Client: The target is a DUF3293 domain-containing protein from Rhodovarius, and the binder is a 71-residue minibinder made of three helices. These are the two starting sequences.
Target sequence: MRAWSSRPCRRWPFNKARAFRLSTYEAAGIRVRPGDRIRMRGLFLTAENPGGRRWPAGLNRRRMALLAALLPRPWLPAWSGLGGWREAMFLAPDTRRTRRLARRFGQAAVLLLGPRGARLHWLACSGPHKLASARPCCA
Starting binder: MSFFKSLEDELNKQLSKGKTPEEQMKNLKELAKKFVKEFFIDVPDPEKLTKKIAKSLLKIHKELKEKLKKQ

Predicted structure:
Amino acid sequence: MRAWSSRPCRRWPFNKARAFRLSTYEAAGIRVRPGDRIRMRGLFLTAENPGGRRWPAGLNRRRMALLAALLPRPWLPAWSGLGGWREAMFLAPDTRRTRRLARRFGQAAVLLLGPRGARLHWLACSGPHKLASARPCCA
Amino acid sequence: MSFFKSLEDELNKQLSKGKTPEEQMKNLKELAKKFVKEFFIDVPDPEKLTKKIAKSLLKIHKELKEKLKKQ
Repeated sequence: MRAWSSRPCRRWPFNKARAFRLSTYEAAGIRVRPGDRIRMRGLFLTAENPGGRRWPAGLNRRRMALLAALLPRPWLPAWSGLGGWREAMFLAPDTRRTRRLARRFGQAAVLLLGPRGARLHWLACSGPHKLASARPCCA
Repeated sequence: MSFFKSLEDELNKQLSKGKTPEEQMKNLKELAKKFVKEFFIDVPDPEKLTKKIAKSLLKIHKELKEKLKKQ
């Protein structure tokens, strides 16, 4: 099982990892950036664009609907953005199930909220053989 | 907001429980209280935060409702 790390996977392009660090994350009108000290707990995650690459909108919609059905409740709709880049997200309880779902949906990073503030946690690298064993949902 | 269909269904469910706008807002505030309890730590004014979250949920619901009318 892939672990979470304080550093991005070395296969990630530098500019994509930097984009996560510079992004603003929002739920219910409350904006959060990595490094903020805020009185919140939970996890920002998405099912969109696994591996940090654009996927077709229909696939992203289906993946988000599936994640929404599987996430522990309660969760809030959320968003992230930087410049013209925007992704739909969830703010969900930080549980083993939520972290497992983030891994299963191919998330490069999640934003963890806790007593030490908002911190990015990065999914460790895995080999390409995982793709052969994981059946993608086809549009 | 079409990719949030399950949230759209949940908001419609909570609001349809109430017959009046007052009952509907009460249901949104109860839902917002659950979010405050789940996601926020030792907030100084939980009622103010509850109202803020309830307004955000109402805004989301209104946006979804407007999209349905334009079909």
What does the site on the target look like?

Consultant: It is mostly apolar, with arginines around it. The target's strands supply Leu76, Pro77, Trp79, Ala88 and Leu91, one of its helices supplies Met64 and Ala65, and its loops add Arg39, Met40, Arg41, Pro74 and Trp75. The binder meets this with helix 1 (Phe3, Phe4, Leu7), the end of helix 2 (Phe35 to Phe39), the loop after it (Phe40 to Asp42) and, more lightly, helix 3 (Ile53, Ser56). Everything said here about structure and binding is computed; none of it has been measured.

Client: Round one pairs F40L, in the loop after helix 2, with L57M in helix 3. How does it fare?

Consultant: By the model, this pair is far less likely to bind than the starting design. Phe40 had packed against the target's Ile30 and Met40, with its backbone hydrogen-bonded to Arg41, while Leu57 only grazed Leu76. The model finds no placement it trusts for the variant, so there are no new contacts to explain the drop, and neither edit can be singled out. The starting design remains the running best.

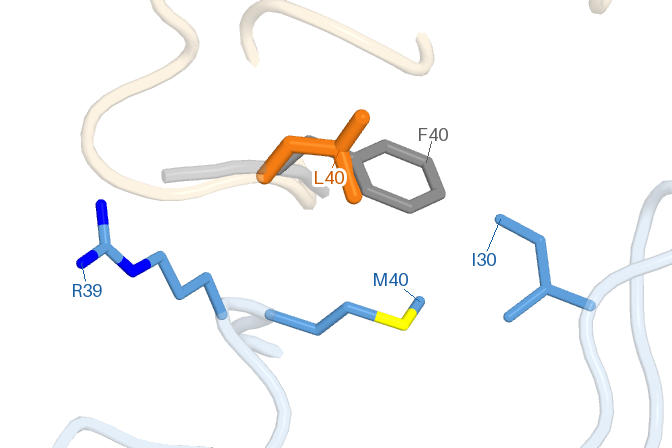
Close-up of F40L, with the old side chain in gray, the new one in orange and the target's Ile30, Arg39 and Met40 in blue. Each close-up shows one of several predicted models, with close polar atoms joined by dashes; a bond that most other predictions lack is treated as absent in the text.

Client: Next come F35K in helix 2 and I53L in helix 3. What is the effect?

Consultant: The pair is computed to be strongly unfavorable, and the running best is unchanged. Phe35 had sat against the target's Pro74, Trp75 and Leu76, and Ile53 against Ala28. No reliable pose comes back. A likely reason is that lysine brings a positive charge to an apolar patch; I53L is a milder swap, but the round doesn't test it alone.

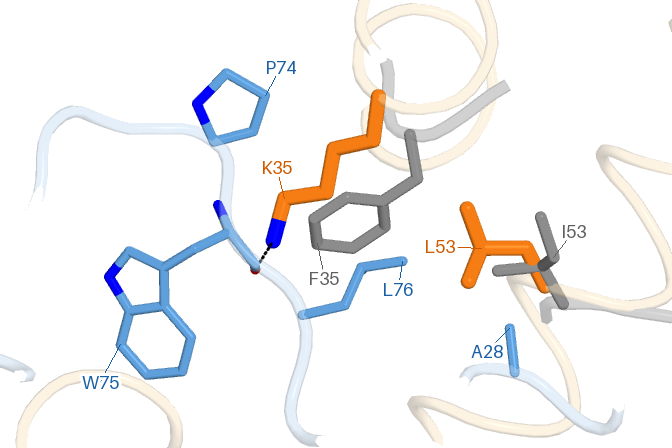
Close-up of F35K and I53L, with the target's Ala28, Pro74, Trp75 and Leu76.

Client: Then F4I in helix 1, together with F40L again. Better or worse?

Consultant: Inferior by the score, so neither edit is kept. Phe4 had packed on the target's Trp79; Ile4 holds nothing steadily. Leu40 keeps Met40 and the backbone hydrogen bond to Arg41 but loses Ile30. Binder Asp42 trades its backbone hydrogen bond to Arg39 for a salt bridge with the same residue. The lost apolar contacts may account for the result, though not for how much each edit contributes.

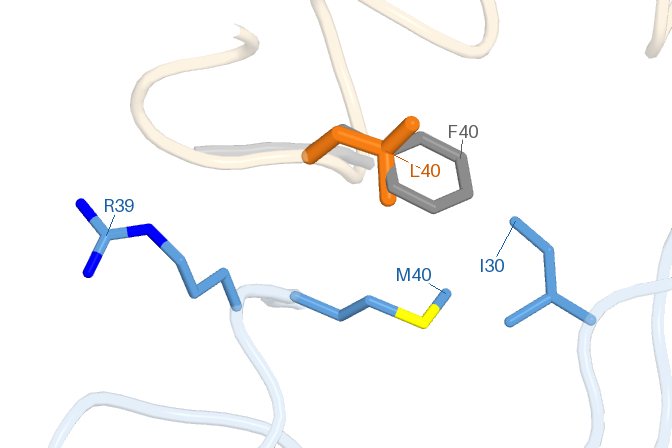
Close-up of F40L, with the target's Ile30, Arg39 and Met40.

Client: What about F40E with P44V, both in that loop?

Consultant: This variant is less likely to bind, by the model, and the running best stays. Glu40 forms a salt bridge with the target's Arg41, as opposite charges should, but gives up Ile30 and Met40. Val44 has no steady contact, where Pro44 had only brushed Arg39. Around them, Lys37 and Glu38 lose their backbone hydrogen bonds to Arg41, and Ile41 loses its own to Arg39; Asp42 gains one there, Phe3 reaches Ala65 and Phe39 reaches Met40. The new charge pair probably doesn't repay the lost bonds.

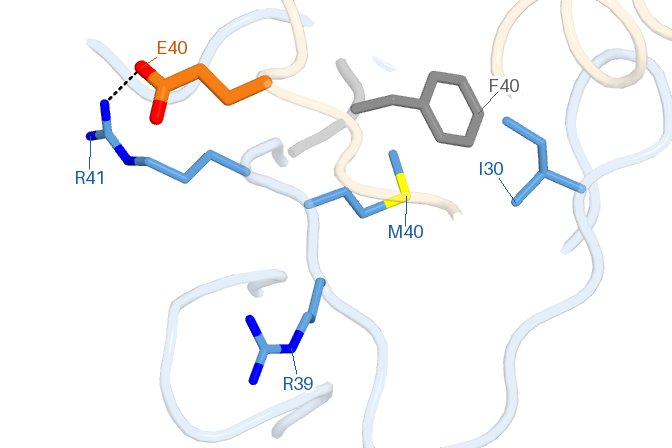
Close-up of F40E, with the target's Ile30, Arg39, Met40 and Arg41.

Client: Now F4V in helix 1 and L57F in helix 3.

Consultant: By the score this is neither superior nor inferior, so the running best is kept. Val4 shifts from the target's Trp79 to Pro77, and Phe57 now packs on Leu76, which leucine had only touched. The larger side chain at 57 may offset the smaller one at 4.

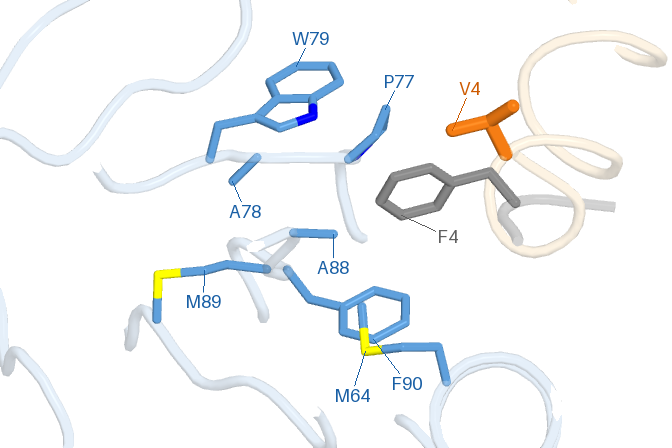
Close-up of F4V, with the target's Met64, Pro77, Ala78, Trp79, Ala88, Met89 and Phe90.

Client: F35D and E38F, both in helix 2?

Consultant: Computed to be unfavorable, and not carried forward. Asp35 retains only Leu76 of the three target residues that Phe35 covered. Phe38 keeps its backbone hydrogen bond to Arg41 and its packing on Pro74 but loses Pro93. A negative charge in the apolar patch is the plausible culprit, though E38F came along with it.

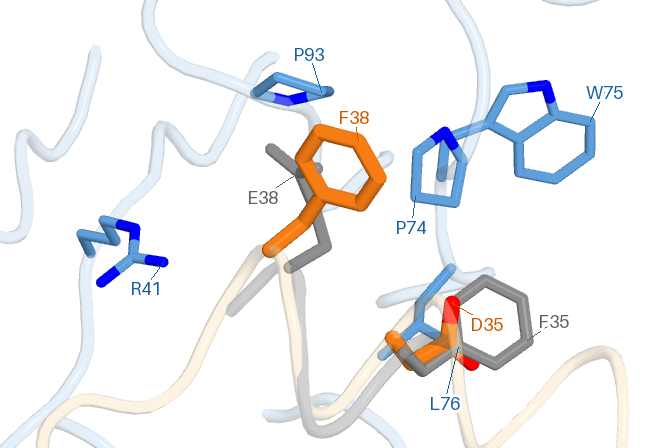
Close-up of F35D and E38F, with the target's Arg41, Pro74, Trp75, Leu76 and Pro93.

Client: E10T in helix 1 and E38Q in helix 2: what do they change?

Consultant: Very little: the pair is about as likely to bind as before, by the model, and the running best stands. Glu10 had only skimmed the target's Arg73, and Thr10 has no steady contact. Gln38 keeps everything Glu38 had: Pro74, Pro93 and the hydrogen bond to Arg41. That bond comes from the binder's backbone, which may be why losing the charge costs so little.

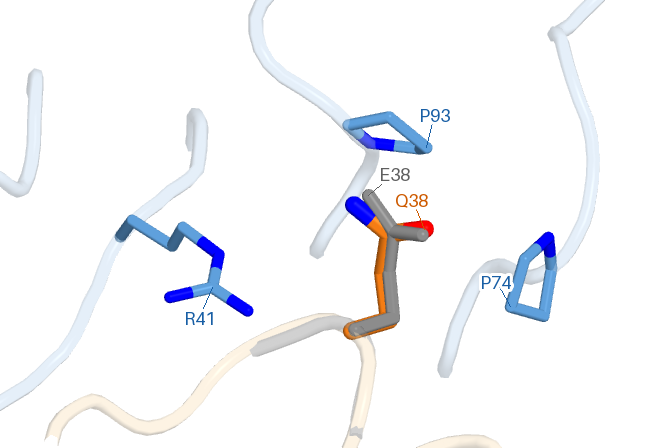
Close-up of E38Q, with the target's Arg41, Pro74 and Pro93.

Client: Next, F39L at the end of helix 2 and F40Y just after it.

Consultant: Far inferior by the score; both are dropped. Phe39 had the broadest contact set in the binder: the target's Pro74, Trp75, Leu76, Leu91, Ala92 and Pro93, plus a backbone-to-backbone hydrogen bond with Arg41. The variant's pose can't be trusted. Leucine is smaller and has no ring, so it may fill that spot poorly, but F40Y could share the blame.

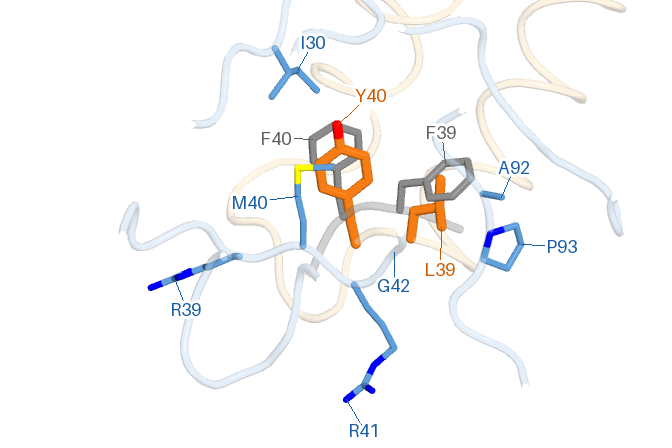
Close-up of F39L and F40Y, with the target's Ile30, Arg39, Met40, Arg41, Gly42, Ala92 and Pro93.

Client: F3I in helix 1, with K52R in helix 3?

Consultant: No real change in predicted binding, so the running best is retained. Ile3 stays on the target's Met64 and swaps Ala88 for Ala65. Arg52's side chain hydrogen-bonds to the backbone of Gly29, where lysine had made only passing contact, and Phe4 gains Trp75. Gains and losses seem to balance.

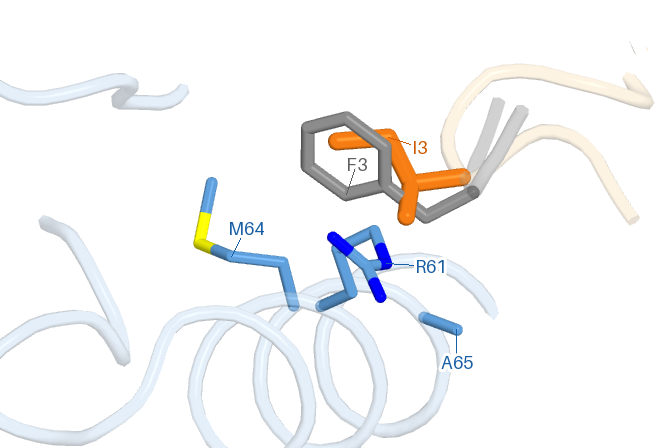
Close-up of F3I, the old binder laid onto the new pose, with the target's Arg61, Met64 and Ala65.

Client: F4L in helix 1 and F40I in the loop?

Consultant: Again about level by the score, and again not adopted. Leu4 has no steady contact. Ile40 holds the target's Met40 but loses Ile30 and the backbone bond to Arg41, and Asp42 loses its bond to Arg39. In return, Glu10 packs on Ala68 and Trp75, and Ile41 on Pro115. Those gains may compensate, but the contacts don't settle it.

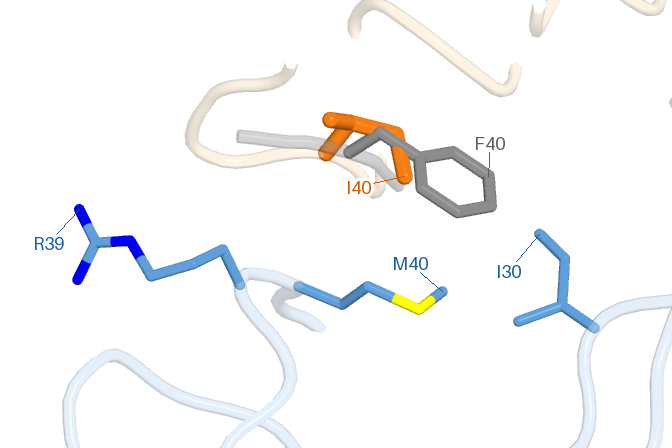
Close-up of F40I, with the target's Ile30, Arg39 and Met40.

Client: E38D in helix 2 and F40G in the loop?

Consultant: Much less likely to bind, by the model; the running best holds. No dependable pose emerges to compare with the old contacts. Aspartate keeps the charge at 38, whereas glycine removes the whole side chain that had packed on the target's Ile30 and Met40. That makes F40G the likelier cause, though the pair leaves it unproven.

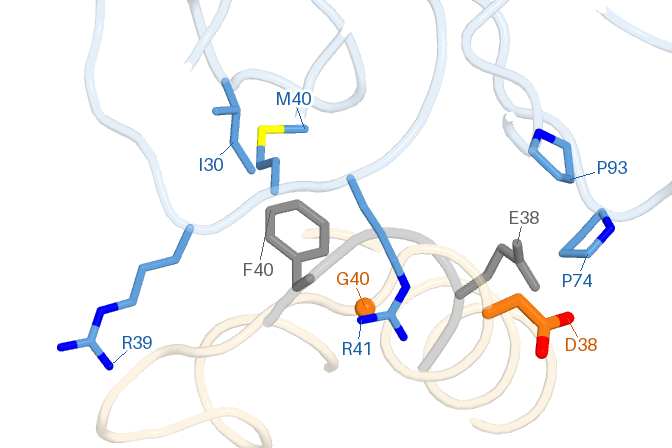
Close-up of E38D and F40G, the variant laid onto the earlier design's pose, with the target's Ile30, Arg39, Met40, Arg41, Pro74 and Pro93.

Client: F39Y at the end of helix 2, with I41Q in the loop?

Consultant: This pair is computed to be unfavorable and goes no further. Besides Phe39's broad contacts, it alters Ile41, which packed on the target's Arg39, Met40 and Arg41 and shared a backbone-to-backbone hydrogen bond with Arg39. The model is unsure where the variant sits. Both edits add polarity to apolar side chains, a possible reason, but their effects can't be separated.

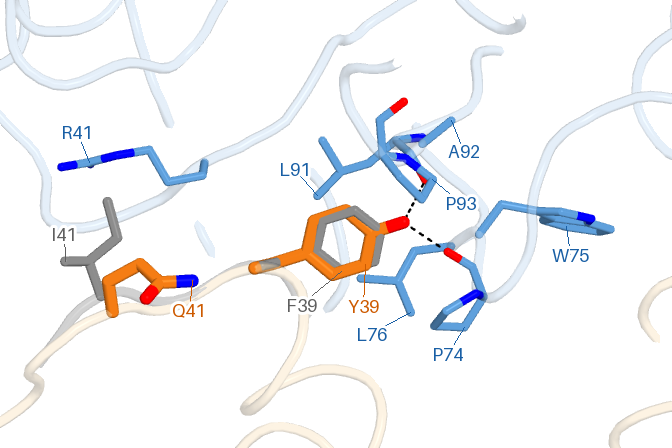
Close-up of F39Y and I41Q, with the target's Arg41, Pro74, Trp75, Leu76, Leu91, Ala92 and Pro93.

Client: F3Y in helix 1 and D42Q in the loop?

Consultant: Superior by the score, so both edits are carried forward in a new running best. Tyr3 keeps the target's Met64 and Ala88 and adds Ala65. Gln42 preserves the backbone hydrogen bond to Arg39. Elsewhere, Phe4 gains Trp75 and Ile60 gains Pro77. Tyrosine keeps the aromatic ring while reaching more of the surface, which may help, but D42Q isn't tested separately.

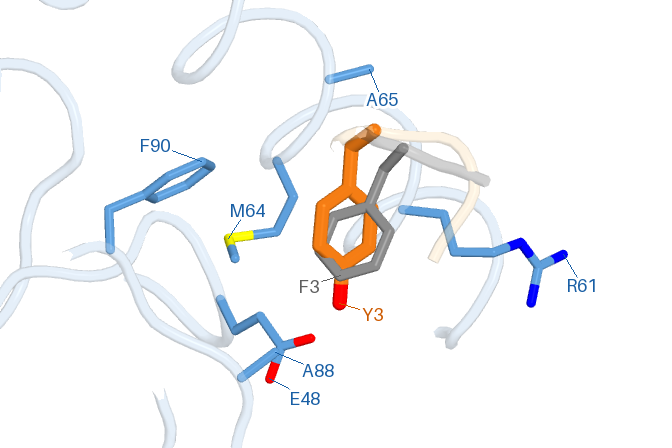
Close-up of F3Y, the old binder laid onto the new pose, with the target's Glu48, Arg61, Met64, Ala65, Ala88 and Phe90.

Client: From that design, Y3L in helix 1 and P44W in the loop?

Consultant: Less likely to bind, by the model, so Tyr3 and Pro44 stay. Leu3 keeps the target's Met64 and picks up Phe90 but loses Ala65 and Ala88. Trp44 has no steady contact, whereas Pro44 had packed on Arg39. The net loss of contact at both positions fits the result without dividing the blame.

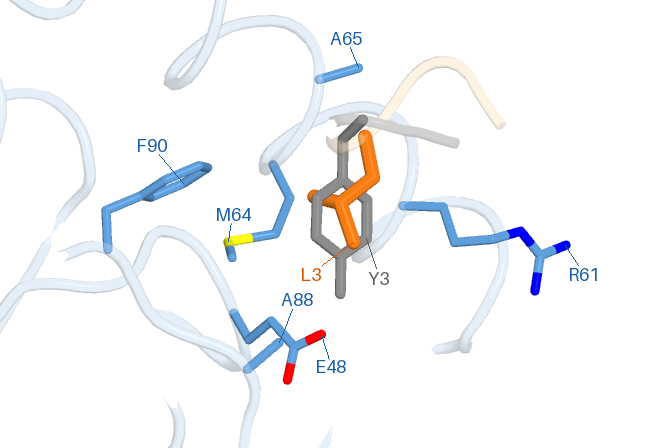
Close-up of Y3L, with the target's Glu48, Arg61, Met64, Ala65, Ala88 and Phe90.

Client: L7F in helix 1 and L57I in helix 3?

Consultant: The pair is computed to be favorable, and both edits join the running best. Phe7 keeps the target's Trp75 and Pro77 and adds Leu76. Ile57 loses only a glancing touch on Leu76. Tyr3 also gains Arg61, while Phe4 and Ile60 gain Trp79. The larger aromatic side chain at 7 probably covers more of the apolar surface, though L57I came with it.

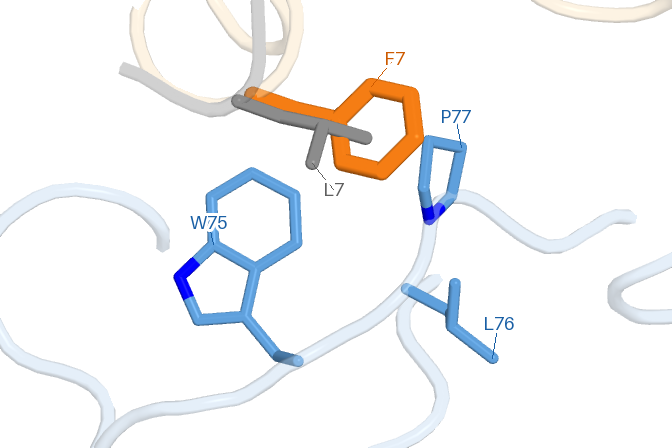
Close-up of L7F, with the target's Trp75, Leu76 and Pro77.

Client: S6G in helix 1 with F40P in the loop?

Consultant: Far inferior by the score, and neither is kept. Ser6 had hydrogen-bonded to the target's Arg73, and Phe40 had packed on Met40. The variant yields no trustworthy pose. Proline is rigid and may upset the loop, but glycine at 6 also removes a polar side chain.

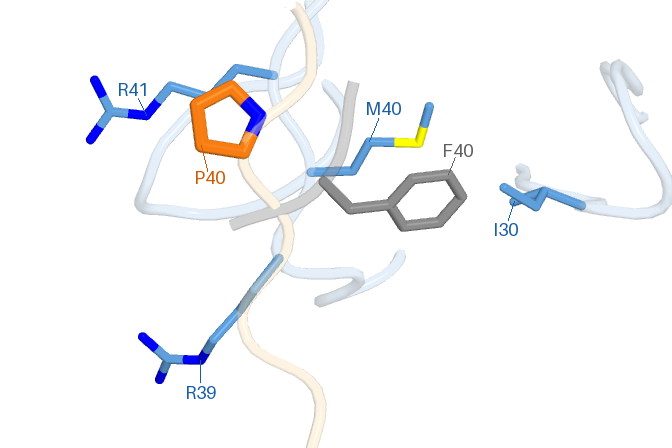
Close-up of F40P, with the target's Ile30, Arg39, Met40 and Arg41.

Client: And S6G again, this time with E38A in helix 2?

Consultant: Roughly equal in predicted binding, so the running best is unchanged. Gly6 merely grazes the target's Arg73. Ala38 keeps Pro74 and the backbone hydrogen bond to Arg41 but loses Pro93. Since S6G is tolerated here, F40P looks the likelier problem in the previous pair.

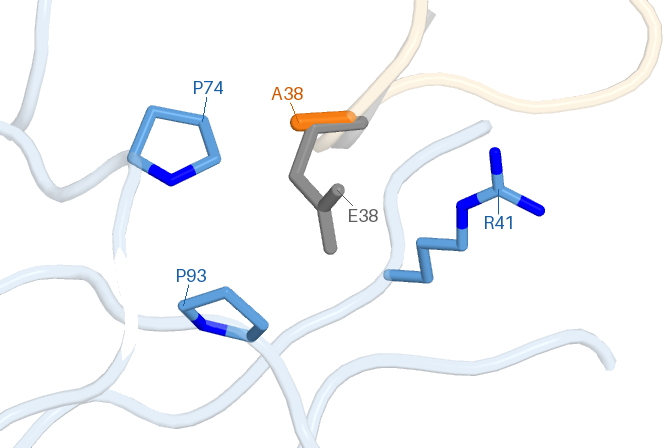
Close-up of E38A, with the target's Arg41, Pro74 and Pro93.

Client: Which design comes out on top overall?

Consultant: The one carrying F3Y, D42Q, L7F and L57I. It is far more likely to bind than the starting design, by the model, and its predicted interface is a confident one.
Best design: MSYFKSFEDELNKQLSKGKTPEEQMKNLKELAKKFVKEFFIQVPDPEKLTKKIAKSILKIHKELKEKLKKQ

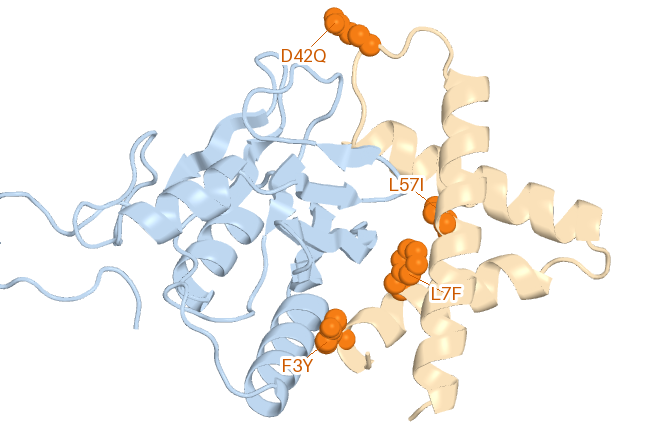
The whole final complex, with the target in pale blue, the binder in pale orange and the side chains that differ from the start as orange spheres.

Client: So what does this target want from a binder?

Consultant: The predictions favor large apolar side chains, mostly aromatic, over the target's Pro74 to Trp79 and its neighbouring strand and helix. Phe39 is the broadest anchor; leucine and tyrosine there both appear in losing pairs. Position 35 wants an apolar residue, since both charged replacements came with a drop. In helix 1, tyrosine at 3 and phenylalanine at 7 belong to the improving pairs, while position 4 is more forgiving: valine and leucine held level in their pairs.

Phenylalanine is the safest choice at 40. Isoleucine held level once, but leucine, glutamate, tyrosine, glycine and proline all sat in losing pairs. Next to it, Ile41 is best left apolar, on the evidence of one mixed round. At 38 the side chain matters less, as glutamine and alanine were tolerated; the backbone bond to the target's Arg41 persists in both. Gln42 likewise keeps its backbone bond to Arg39.

What to avoid, then, is charge in the apolar patch, and glycine or proline at 40. Because every round changed two residues, these remain leanings, and single edits would be needed to firm them up.